Scientist: The target is an MH2 domain-containing protein from Strongyloidea: MQMQYKDGRTTITCLSESPLFVQAPLHARRLNDDAATVYRLSGVAEGDDVNSRTIDIFDELLFEKLLEEARQQGYRHVYALQSLCICRVSFVKGFGKSYRRMTILETPCWIEIHFMNYLQKLDEVLSTLPTPAHDIHSFS

The starting design is a 63-residue minibinder: QITYIIKPEKGKMSKKKLLIKNPGLPPKIIILASSQVDPIIVIVKGNEIIIEVINFKKDDDDD

The predicted pose of the binder on its target:
Amino acid sequence: MQMQYKDGRTTITCLSESPLFVQAPLHARRLNDDAATVYRLSGVAEGDDVNSRTIDIFDELLFEKLLEEARQQGYRHVYALQSLCICRVSFVKGFGKSYRRMTILETPCWIEIHFMNYLQKLDEVLSTLPTPAHDIHSFS
Amino acid sequence: QITYIIKPEKGKMSKKKLLIKNPGLPPKIIILASSQVDPIIVIVKGNEIIIEVINFKKDDDDD
């Protein structure tokens, strides 16, 4: 696969003969899909066009917009944005609802991509916000 | 150009954490890579990361 960064956008393109299975929560948010949605990118051997082999996994302008909205709603809304900074890719084998493997951990070969500059930015913003009363359980 | 190789251990899922900094990329990317089958090769070049799994083939029981 190829991951490319340009103009504040990070994309993945499948370059292998076999497909990729991508969980990209920020992409799902843009489409109003469930955050756990797994997108199948066609392999080169399937003969589909490049658009069926490419996904936008992180859009910095969209993320900054969501962060500004979440800051006005409070700590819990900003905290929830952390999951948007993590993308998961399984090679060849699918996972989730339509597959016998429910989680990516059951797949033989996978990666997880963390946009750490944005995760660190969220930590900075969270440090400036009132924390909820003790009903939130996080392991710091 | 920087190249990383994640080799699976015999009979075990191999995991490796890569910290990637390159001027053409987002300032700080971490890749967690896990393979039970064949080596994962990660190549960092300019604004791109190429990730290749050696010899891993699609079989008939999955898409």

How does it sit?

Colleague: Binder strand 3 pairs with the target strand running from W110 to H114, and binder strand 5 pairs with the target's N-terminal strand. The binder's I51, V53 and F56 gather around target F91, while its acidic tail reaches target K93 and R101. All the structures and binding changes here are computed predictions, not experimental observations.

Scientist: What does V53L do, in binder strand 5?

Colleague: It ranks about the same, so the start remains the running best. Leucine touches target F91 and C109 as valine does, but binder F56 loses both contacts. The larger side chain may simply displace its neighbour.

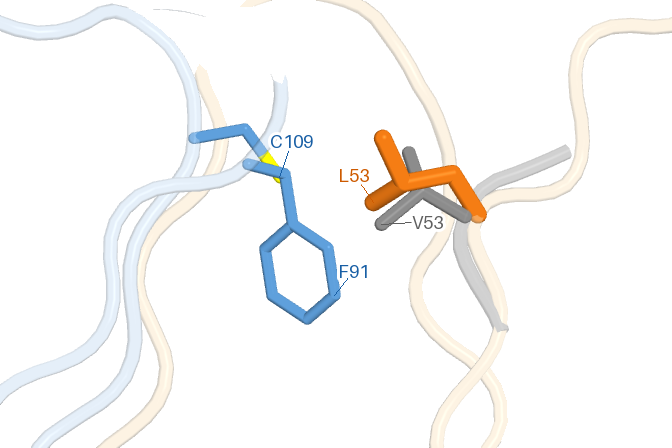
V53L beside target F91 and C109, with the old side chain gray, the new one orange and target residues blue. In every panel, a dashed line is a polar contact in that particular model; only those that persist from model to model count as bonds in the text.

Scientist: And K58E, in the binder's tail?

Colleague: Computed binding holds steady. Glutamate still touches target V92 and removes a like-charge pairing with R40, while binder D61 gains salt bridges to target K93 and R101. These seemingly helpful differences bring no clear gain.

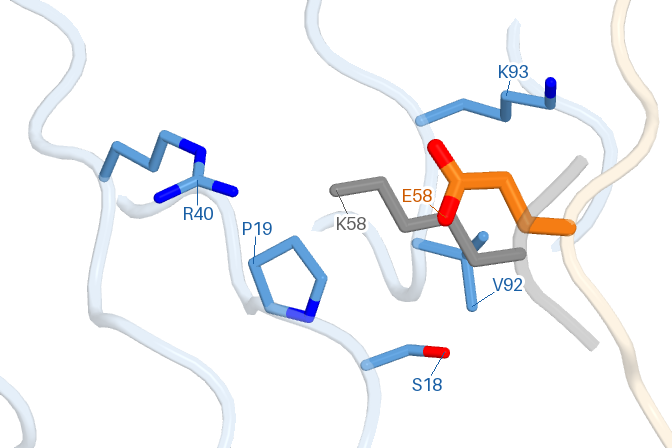
K58E with target R40, V92 and K93.

Scientist: What about I30F, in strand 3?

Colleague: The modelled interaction gets weaker. Phenylalanine keeps the backbone hydrogen bond to target H114 and the contact with M116, and also leans on H114. However, binder L32 loses side-chain contact with target E112, so the ring may disturb the fit along the strand.

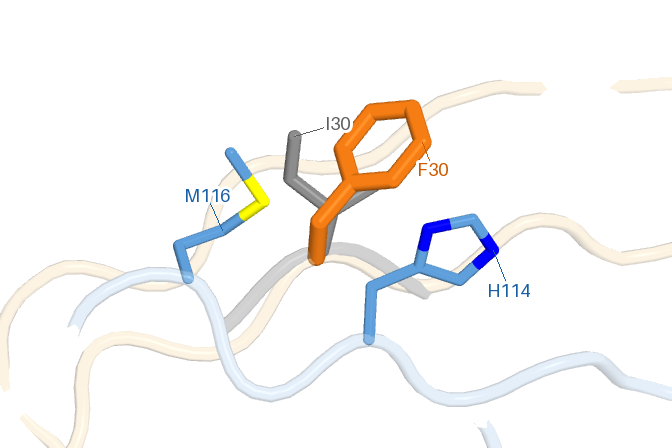
I30F with target H114 and M116.

Scientist: How does E48D fare, in strand 5?

Colleague: It ranks worse. Aspartate still hydrogen-bonds to target Q2 and Q4 but no longer rests against Q2, and binder N47 loses its hydrogen bonds to target Y5. Glutamate's extra carbon probably lets this end of the strand sit comfortably.

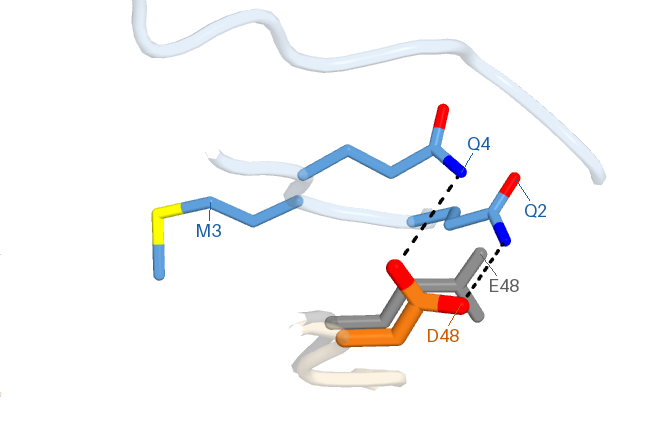
E48D with target Q2, M3 and Q4.

Scientist: What happens with K28R, in strand 3?

Colleague: The predicted effect is neutral. Arginine retains the backbone bond to target M116 but drops lysine's side-chain contact with it, suggesting that this contact contributes little.

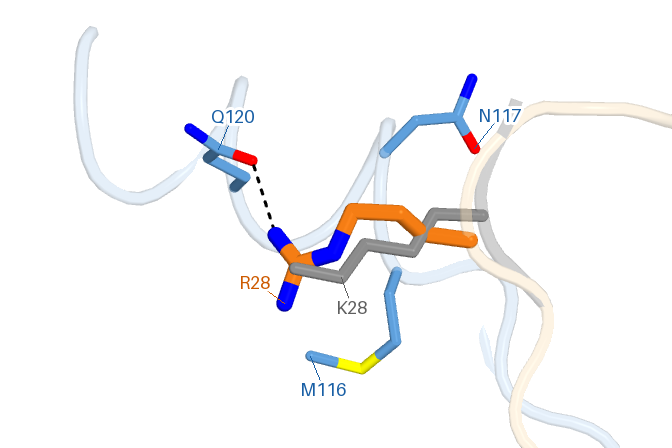
K28R with target M116, N117 and Q120.

Scientist: And I29G, next door?

Colleague: Computed binding goes down sharply. Isoleucine only grazes target M3, I113 and H114, and glycine just H114, but binder K28 also loses its backbone bond and contact with target M116. Glycine is flexible and a poor strand former, so it probably loosens the pairing.

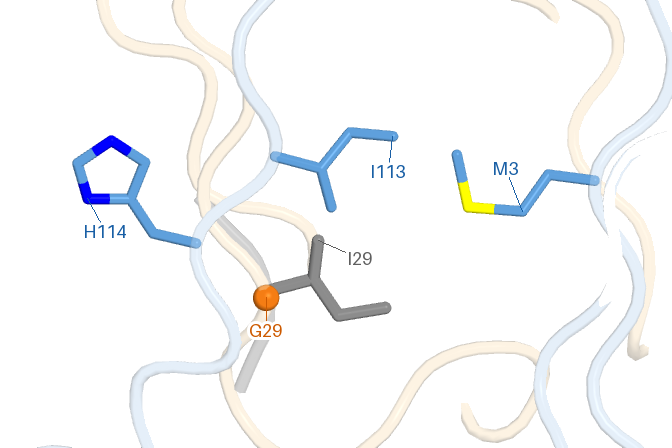
I29G with target M3, I113 and H114.

Scientist: What does D63N do at the C-terminus?

Colleague: It ranks better and becomes the running best. Where aspartate merely brushes target Y99, asparagine lies against Y99 and R100 and makes hydrogen bonds with R100 and R101. Binder D62 trades its salt bridges to target K93 and R101 for one to R40, and touches F21. Removing a charge seems to let the tail settle differently.

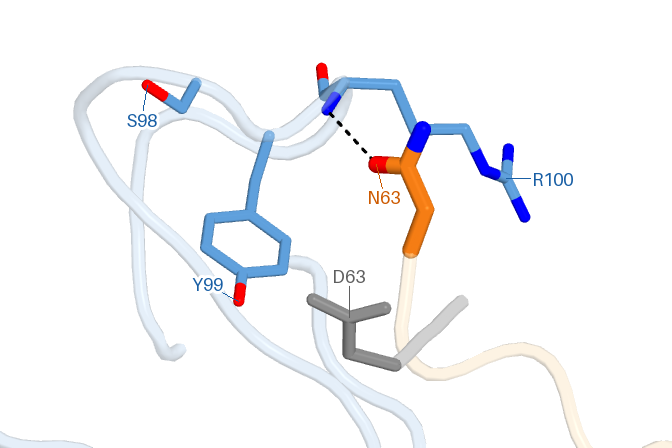
D63N with target S98, Y99 and R100, the old binder overlaid on the new pose.

Scientist: With N63 in place, how about K57Y in the tail?

Colleague: The change is predicted to destabilize the complex. Lysine only skims target V92, tyrosine finds no lasting partner, and binder F56 comes away from target F91. Disturbing that aromatic pair may be the cost.

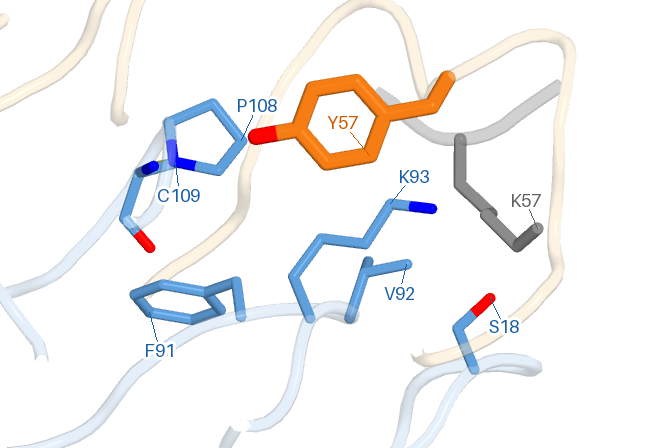
K57Y with target F91, V92 and K93.

Scientist: And D59M, further along?

Colleague: The ranking hardly moves. Methionine swaps a salt bridge with target K93 for nonpolar contact with V92 and K93. Binder D61 picks up a bridge to K93, perhaps compensating.

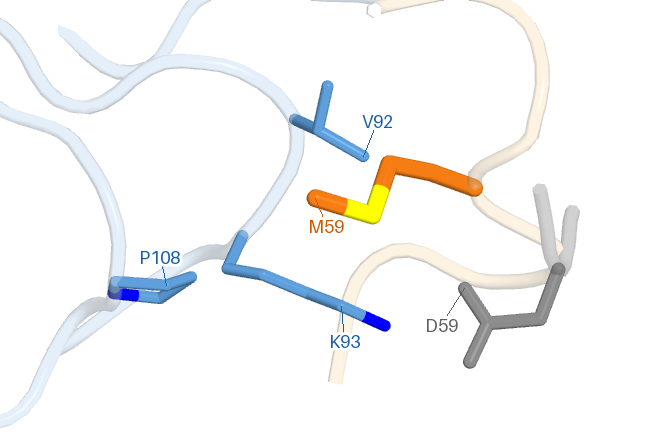
D59M with target V92, K93 and P108.

Scientist: What about P26W, in the loop before strand 3?

Colleague: Computed binding is essentially unchanged. Proline touches target Y5 and F115, whereas tryptophan spreads across M3, Q4, Y5 and T10. Binder E48 and I49 lose side-chain contact with target Q4 and M3, so the ring appears to take over surface already in use.

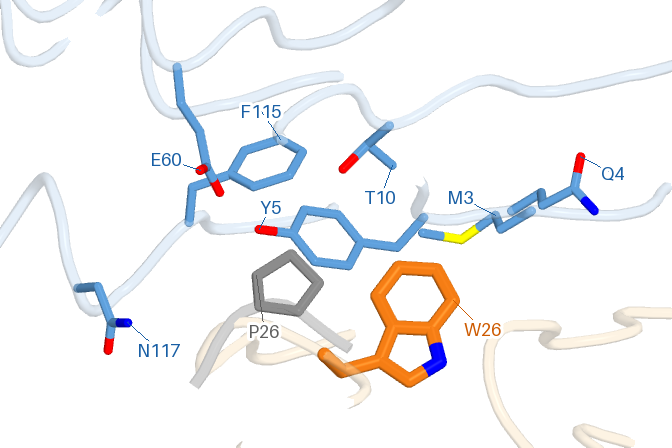
P26W with target M3, Q4, Y5, T10 and F115.

Scientist: How does L25Q do, in the same loop?

Colleague: The predicted effect is strongly negative. Both side chains only graze target Y5. Binder P27 moves from target N117 to Y5, and binder I50 leaves target Q2, but these differences hardly explain so large a drop. Leucine may help shape the binder's loop.

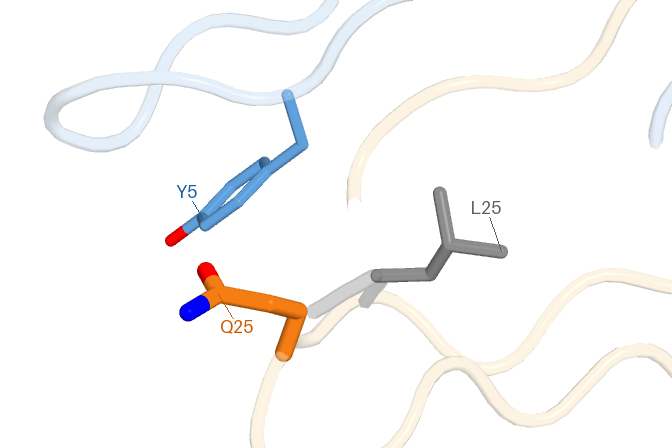
L25Q with target Y5.

Scientist: Back in strand 3, what does I29W give?

Colleague: It ranks far worse. Tryptophan reaches target M3, Y5, T10 and F115, much more than isoleucine does, but binder K28 loses side-chain contact with target M116 and engages N117. Taken with glycine, this suggests the position suits a medium-sized, strand-forming residue.

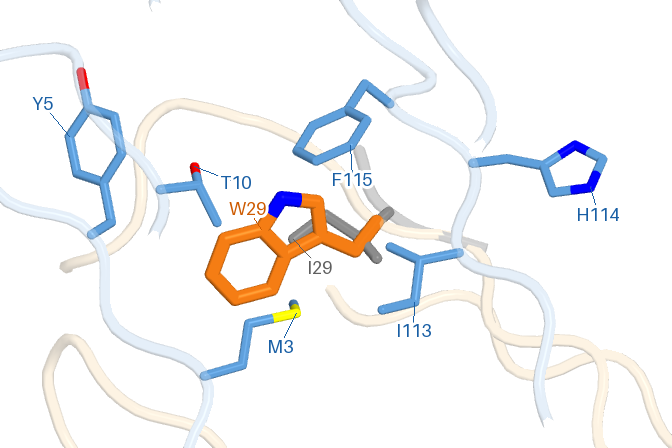
I29W with target M3, Y5, T10 and F115.

Scientist: And I31E, on that strand?

Colleague: The modelled interaction gets much weaker. Isoleucine rests on target I111, while glutamate holds no stable contact. The binder repositions, with its T3 making a backbone bond to target M116 and its K28 losing one. A charge is probably hard to accommodate against this nonpolar surface.

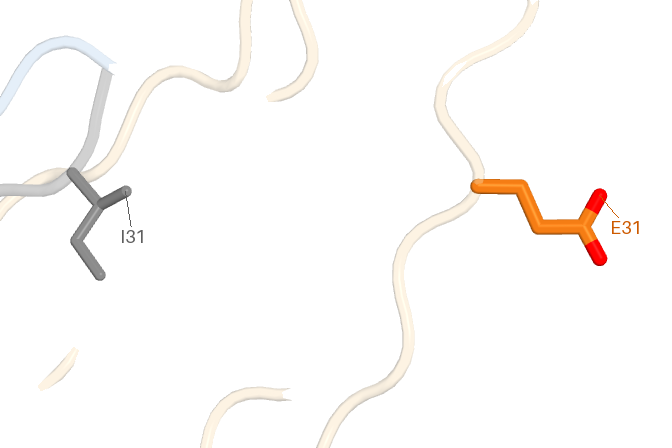
I31E, with the old binder overlaid on the new pose and no target residue near enough to draw.

Scientist: What about I31T?

Colleague: Computed binding goes up, and this design becomes the running best. Threonine gives up the contact with target I111 and makes a backbone bond to E112, as the strand pairing slips by one residue. Binder P27 replaces K28 opposite target M116, and binder I29 replaces I30 opposite target H114. K28 now faces target M3, I113 and F115, and binder K15 reaches target W110. Unlike glutamate, threonine is uncharged and β-branched, which may suit the strand while allowing this new register.

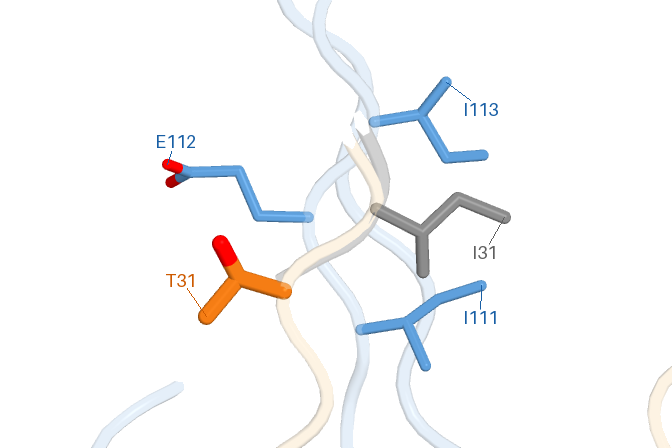
I31T with target I111, E112 and I113.

Scientist: With T31 and N63 carried forward, how does the loop change P27L fare?

Colleague: Its predicted effect is negative. Leucine keeps the backbone bond and contact with target M116, but exchanges proline's side-chain contact with N117 for a backbone hydrogen bond. Binder K28 also leaves target I113. Proline's rigidity may help position the start of the strand.

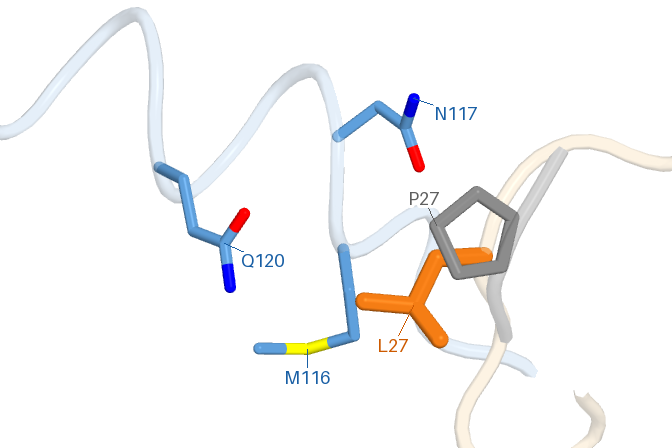
P27L with target M116, N117 and Q120.

Scientist: And K28L?

Colleague: It ranks level with the running best. Lysine's long chain touches target M3, I113 and F115, and leucine only F115, while binder I50 gains target Q2. As with arginine in the earlier register, replacing this lysine matters little.

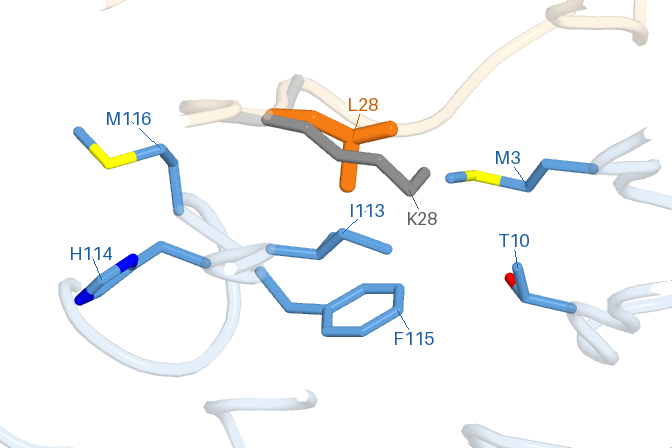
K28L with target M3, I113 and F115.

Scientist: What does I49S do, in strand 5?

Colleague: It is predicted to destabilize the complex greatly. Serine keeps both the backbone bond and the contact with target M3, though binder K28 loses target I113. The contacts explain little, but a small polar side chain probably covers methionine less well and gives the strand less support.

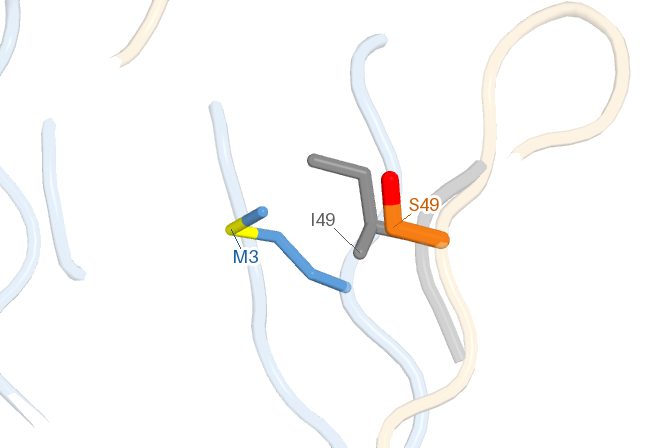
I49S with target M3.

Scientist: How about T3I, in strand 1?

Colleague: Computed binding stays about where it is. Neither threonine nor isoleucine has a lasting contact with the target, consistent with a position outside the interface.

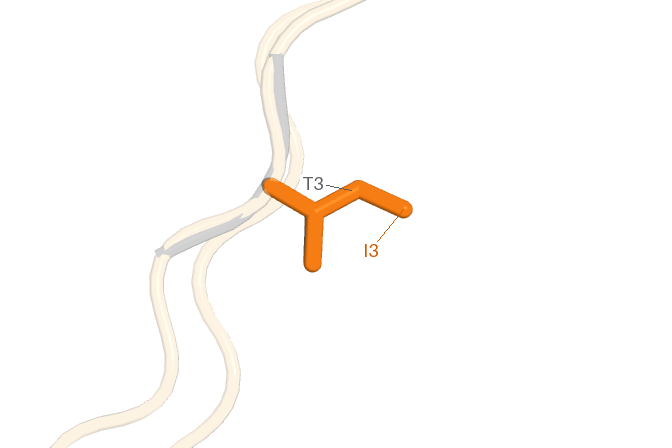
T3I, with no target residue near enough to draw.

Scientist: And S35W, in the loop after strand 3?

Colleague: The modelled interaction gets weaker. Both residues pair through the backbone with target P108, but serine's hydroxyl also hydrogen-bonds to that backbone. Tryptophan only leans on the proline, and binder K28 loses target I113. The small polar group seems more useful here than bulk.

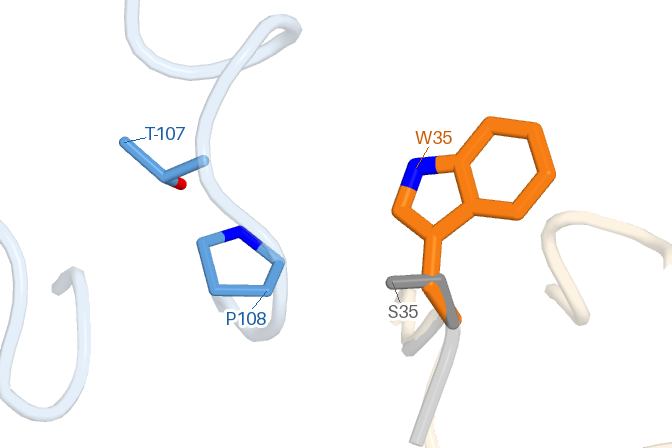
S35W with target T107 and P108.

Scientist: Which design is best overall?

Colleague: The one carrying I31T/D63N, which ranks far better than the start: QITYIIKPEKGKMSKKKLLIKNPGLPPKIITLASSQVDPIIVIVKGNEIIIEVINFKKDDDDN

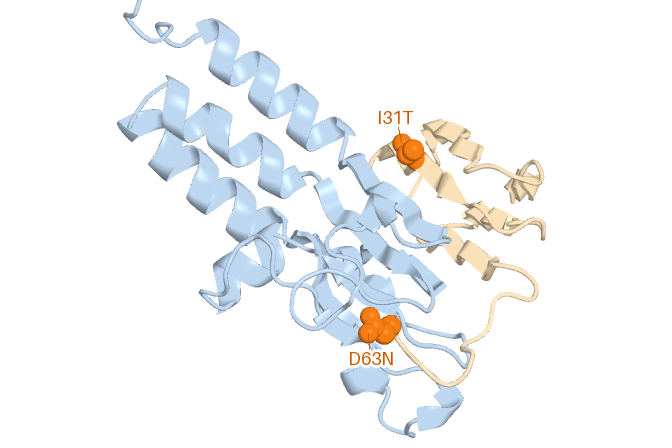
The whole final complex, with the target pale blue, the binder pale orange and the changed side chains as orange spheres.

Scientist: So what does this target want from a binder?

Colleague: The predictions favor backbone pairing along two target strands. Binder P27, I29, T31, A33 and S35 pair with target M116, H114, E112, W110 and P108, while binder N47, I49 and I51 pair with target Y5, M3 and M1.

For side chains, they favor proline at binder position 27, threonine at 31, a small hydrogen-bonding residue at 35, glutamate's reach at 48, and nonpolar residues at 25 and 49. Isoleucine is preferred at 29 and 30, though the alternatives there are compared only in the earlier register. Binder I51, V53 and F56 cover target F91, and in the tail a neutral amide at 63 suits target Y99 and R100, with binder D62 bridging to target R40.

The predictions argue against glycine or glutamate in the middle of strand 3, and against large rings at binder positions 29, 30, 35 and 57. Touching more of the target does not by itself raise computed binding, and the favored designs keep the strands paired and the tail seated.